# Side-chain requirements of a minibinder against a DUF1508 domain

An arginine projects from a strand of the target, a DUF1508 domain-containing protein, with lysine and aspartate on a neighbouring loop. Elsewhere the site offers a mixture of hydrophobic and polar side chains. All structures and outcomes described here are model predictions rather than experimental results.

Target sequence: MSGCYEISKAKDDQFRFVLKAGNGEIILTSELYKAKASAQTGISSVQKNSLDDSKFDRLEAKNGKAYFNLKAANHQIIGTSQMYASVASRDNGIESVKKNGPTENIKDLTHVES

Starting binder sequence: MSKRERRELRHEGIALIMSMAAENGLGKYLDDVVDDFMLMFKKMSNNVTYDQVVALNKKIIADKIKELQ

The binder is a 69-residue helical protein. Its first helix lies against target I77, T80, Y67 and M83, while its second faces target K11, R16 and L32. Each variant is compared with the incumbent, the best design up to that point.

1. The first variant carries H11N, and predicted binding drops sharply. Histidine in helix 1 rests against target I77 and hydrogen-bonds to target T80. The shorter asparagine keeps the I77 contact but loses the bond, and binder I14 also leaves T80, suggesting that the histidine anchors this stretch.

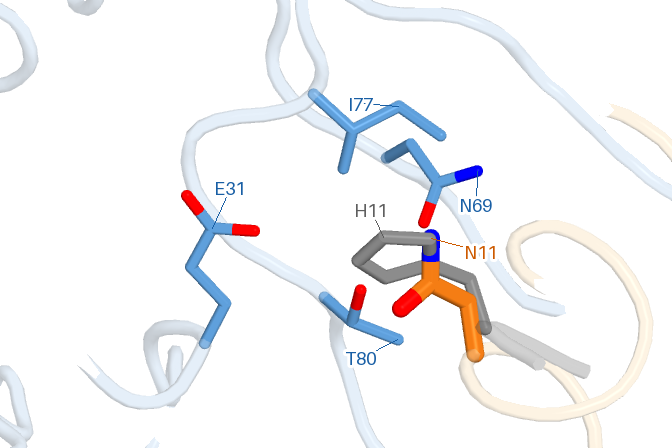
H11N beside target E31, I77 and T80, with the old side chain gray, the new one orange and target residues blue. Each close-up shows one of several predicted models, with close polar atoms joined by dashes; the discussion ignores those that don't recur across predictions.

2. With Y50D in place, the binder appears to underperform the incumbent. Tyrosine in helix 3 lies against target K62. Aspartate adds a salt bridge to that lysine, but binder E12 loses its own, so the mutation may merely relocate a charge pair while sacrificing an aromatic surface.

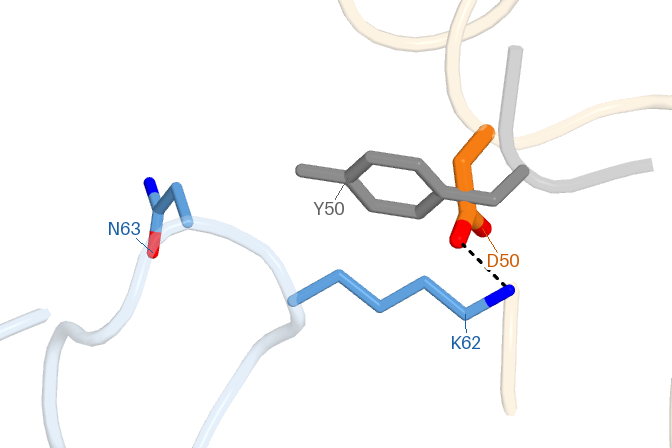
Y50D with target K62 and N63.

3. The predicted effect of I14N is strongly detrimental. Isoleucine in helix 1 touches target T80, whereas asparagine finds no stable partner. Binder R7 and M38 also lose contact with target I77 and E31, respectively, hinting at a disturbance beyond the mutated position.

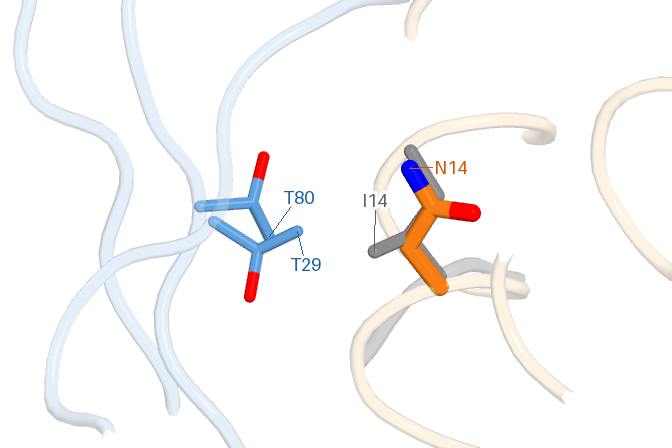
I14N with target T29 and T80.

4. On introducing D31N, binding rises markedly, per the model. Aspartate in helix 2 forms a salt bridge with target R16; asparagine stays against the arginine without the charge. The contacts do not explain the gain, although binder D35 already pairs with R16 and a second carboxylate may be costly to desolvate. This variant becomes the incumbent.

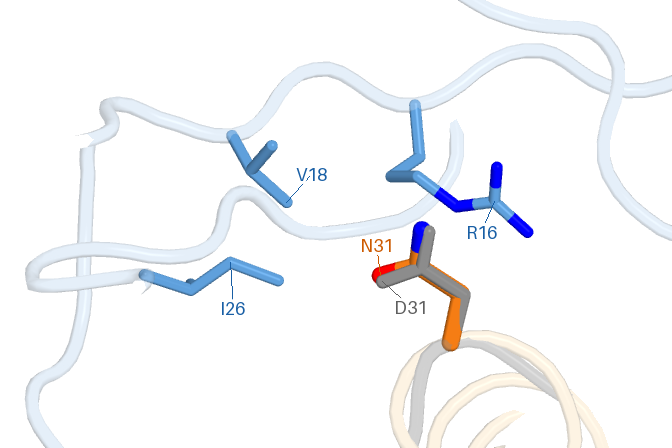
D31N with target R16, V18 and I26.

5. With L39E, the binder is predicted to fall behind the incumbent. Leucine in helix 2 covers target K11, D12 and L32. Glutamate gives up this packing and brings a negative charge close to D12, a probable repulsion that new hydrogen bonds between binder N31 and target R16 do not appear to offset.

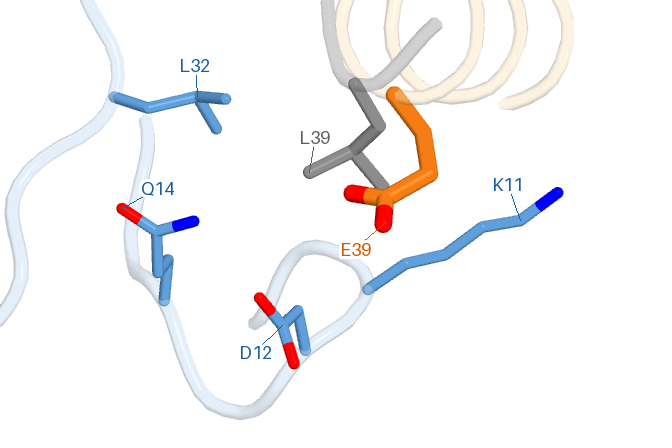
L39E with target K11, D12 and L32.

6. The computed effect of H11Y is severely detrimental. Tyrosine touches both target I77 and T80, but the hydrogen bond to T80 disappears, as it does with asparagine. A larger ring evidently cannot replace a well-placed polar group.

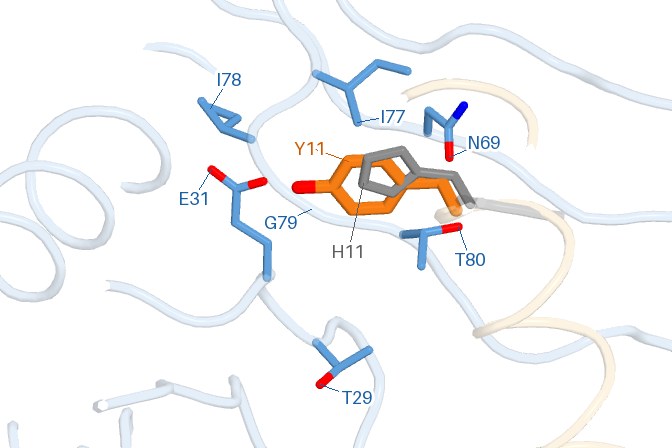
H11Y with target E31, I77 and T80.

7. When L39D is tried, modelled binding drops. Aspartate retains contact with target K11 but relinquishes D12 and L32, and binder N31 leaves target R16. Both acidic replacements therefore fare worse than leucine, plausibly because they remove hydrophobic cover beside an acidic loop residue.

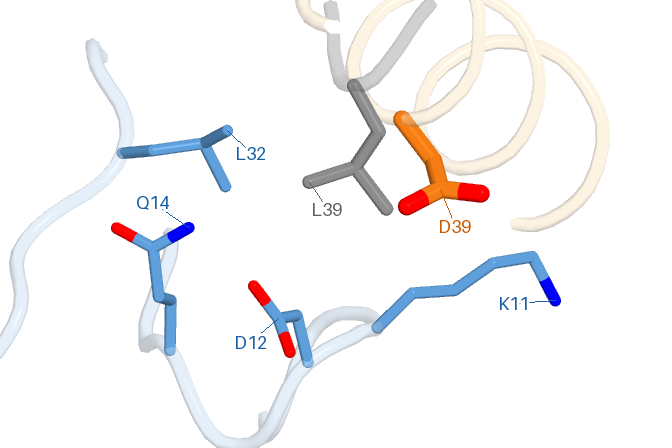
L39D with target K11, D12 and L32.

8. Carrying L30V, the binder is expected to bind less well than the incumbent. Leucine in helix 2 only grazes target I26, and valine makes firmer contact, so the interface offers no explanation. The lower helix propensity of valine may contribute.

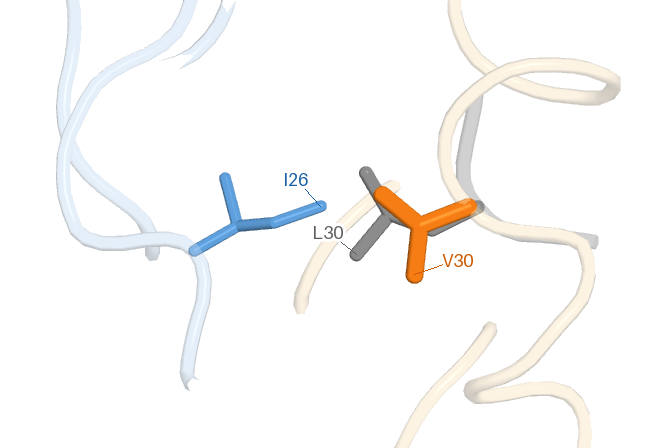
L30V with target I26.

9. The predicted effect of M18I is roughly neutral. Methionine in helix 1 spans target T29, S81 and Q82, while the shorter, branched isoleucine reaches only Q82. The additional reach seems to contribute little, and the incumbent keeps its methionine.

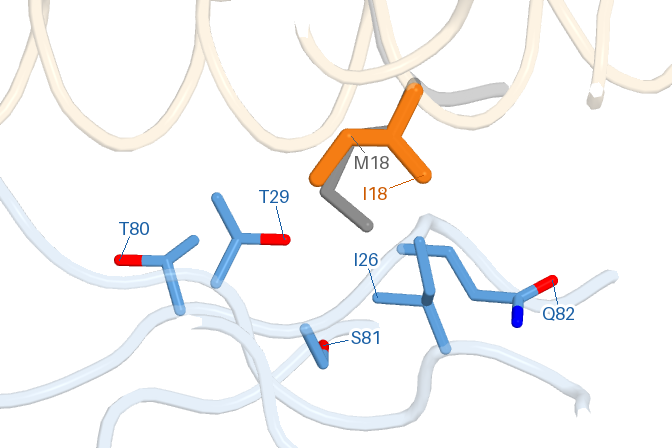
M18I with target T29, S81 and Q82.

10. With M38R, binding rises, per the model. Methionine in helix 2 lies against target E31 and L32. Arginine keeps the L32 contact and hydrogen-bonds to the backbone of target S30, a use of both its aliphatic stem and its polar tip that may account for the gain. Binder A15 also acquires a backbone hydrogen bond with target M83. The incumbent now carries D31N+M38R.

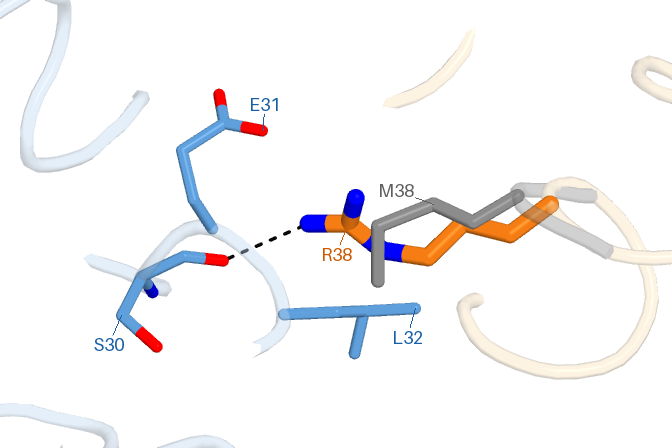
M38R with target S30, E31 and L32.

11. With D35E in place, the binder appears to fall far short of the incumbent. Both acids, in helix 2, contact target A10 and K11, hydrogen-bond to the K11 backbone and form a salt bridge with target R16. These preserved contacts cannot explain the loss. Binder D32 does lose its salt bridge to K11, so the extra methylene may strain the surrounding network.

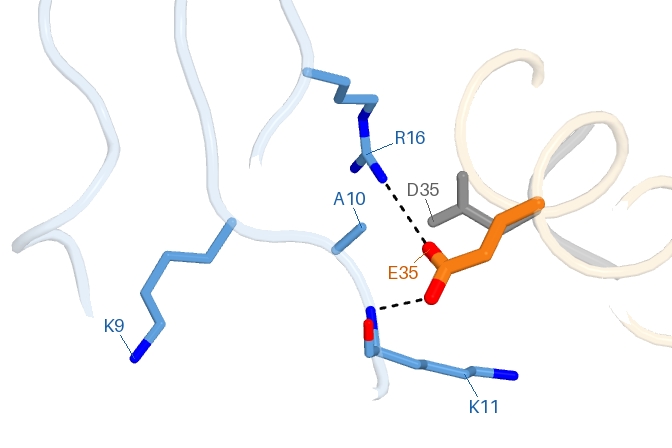
D35E with target A10, K11 and R16.

12. The modelled effect of H11E is detrimental. In the current incumbent, histidine hydrogen-bonds to target E31 as well as T80. Glutamate retains only the I77 contact and places an acid near E31. Loss of the T80 bond is common to every substitution tried here and is the likeliest shared cause.

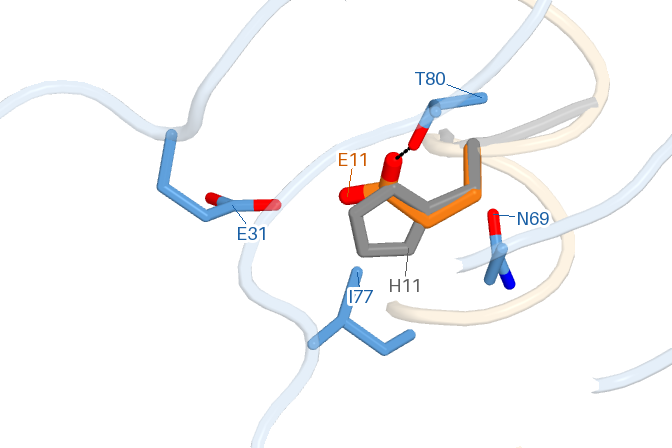
H11E with target E31, I77 and T80.

13. For D35N, predicted binding drops steeply. Asparagine stays near target A10 and R16 but forfeits the salt bridge and the bond to the K11 backbone; binder D32 again loses its pairing with target K11. Together with D35E, this suggests that the position needs both the charge and the length of aspartate.

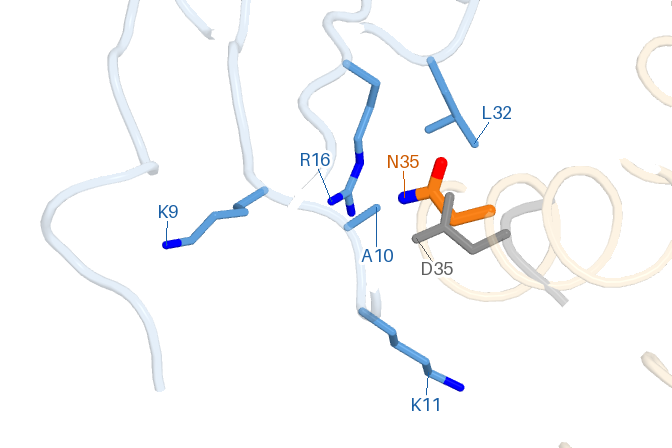
D35N with target A10, K11 and R16.

14. With E12A, the binder appears to match the incumbent. Glutamate in helix 1 touches target A61, K62, Y67 and M83, with a salt bridge to K62 and a hydrogen bond to its backbone. Alanine keeps only Y67. The polar interactions may barely repay the cost of desolvating and ordering the glutamate. The mutation is not carried forward.

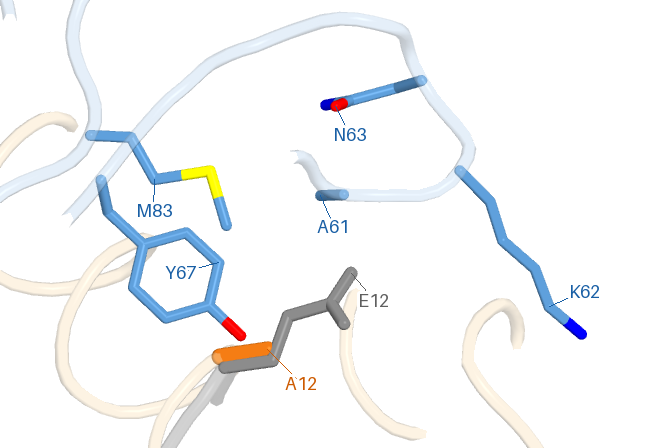
E12A with target A61, K62, Y67 and M83.

15. The effect of E8F on predicted binding is unfavorable. Glutamate in helix 1 only brushes target Y67, whereas phenylalanine reaches target L59. Binder E12 gains a hydrogen bond to Y67 but loses its K62 salt bridge. Since E12A is tolerated, that loss is a weak explanation, and the cause remains unclear.

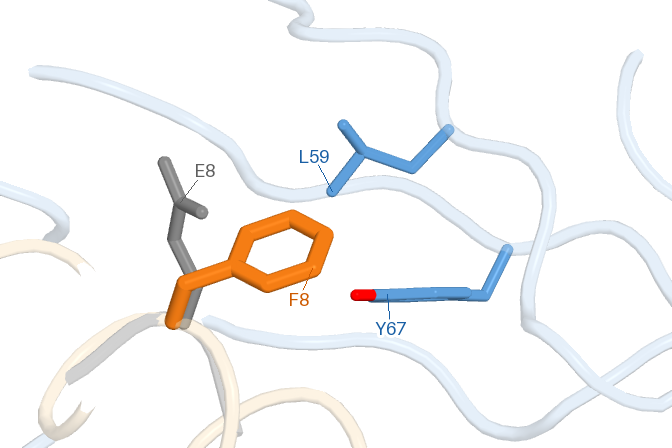
E8F with target L59 and Y67.

16. Upon the mutation A15V, binding falls substantially, per the model. Alanine in helix 1 nestles against target Y67, Q82 and M83, with a backbone-to-backbone hydrogen bond to M83. Valine loses that bond and the Q82 contact, and binder R10 and H11 lose their bonds to target E31. The branched side chain probably holds the helix away from the surface.

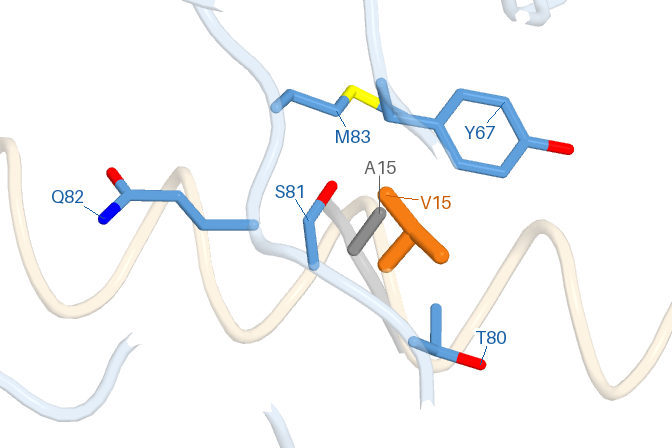
A15V with target Y67, Q82 and M83.

17. With I14T in place, the binder is predicted to be on a par with the incumbent, which is retained. Isoleucine now makes only glancing contact with target T29, as does threonine. Threonine shares the beta-branched shape that asparagine lacks, which may explain their different outcomes, although I14N was assessed in the starting background.

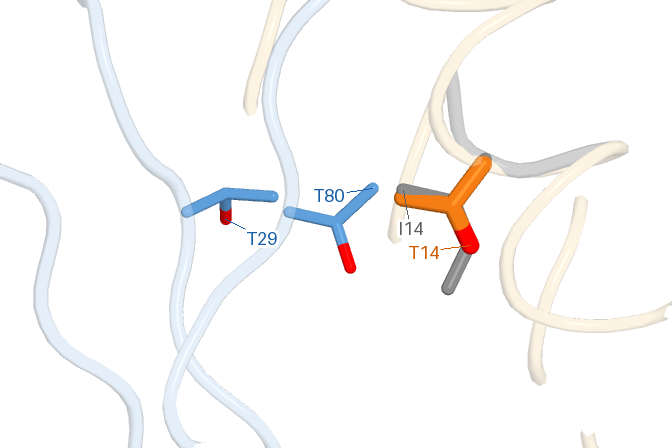
I14T with target T29 and T80.

The best design overall is D31N+M38R. It is predicted to bind far better than the starting design, and its interface is modelled with confidence.

Final binder sequence: MSKRERRELRHEGIALIMSMAAENGLGKYLNDVVDDFRLMFKKMSNNVTYDQVVALNKKIIADKIKELQ

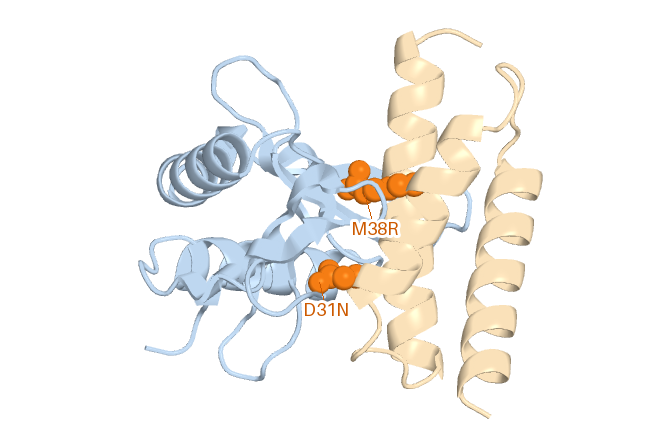
The final complex, with the target pale blue, the binder pale orange and side chains that differ from the start shown as orange spheres.

The predictions favor a binder that meets this target with closely fitted side chains on two helices. In helix 1, they favor histidine at position 11, bonded to target T80 and E31, and a small alanine at 15, which lets the backbone approach target M83. In helix 2, they favor aspartate at 35 between target K11 and R16, neutral asparagine at 31 beside R16, arginine at 38 reaching the target S30 backbone, and leucine at 30 and 39. Tyrosine is preferred to aspartate at 50, against target K62.

Binder positions 12 and 18 appear more permissive, and 14 accepts threonine. The predictions argue against replacing H11, enlarging A15, lengthening or neutralizing D35, placing an acid at 39 near target D12, and introducing asparagine at 14 or phenylalanine at 8. On this surface, the placement of a polar group appears to matter more than the number of salt bridges.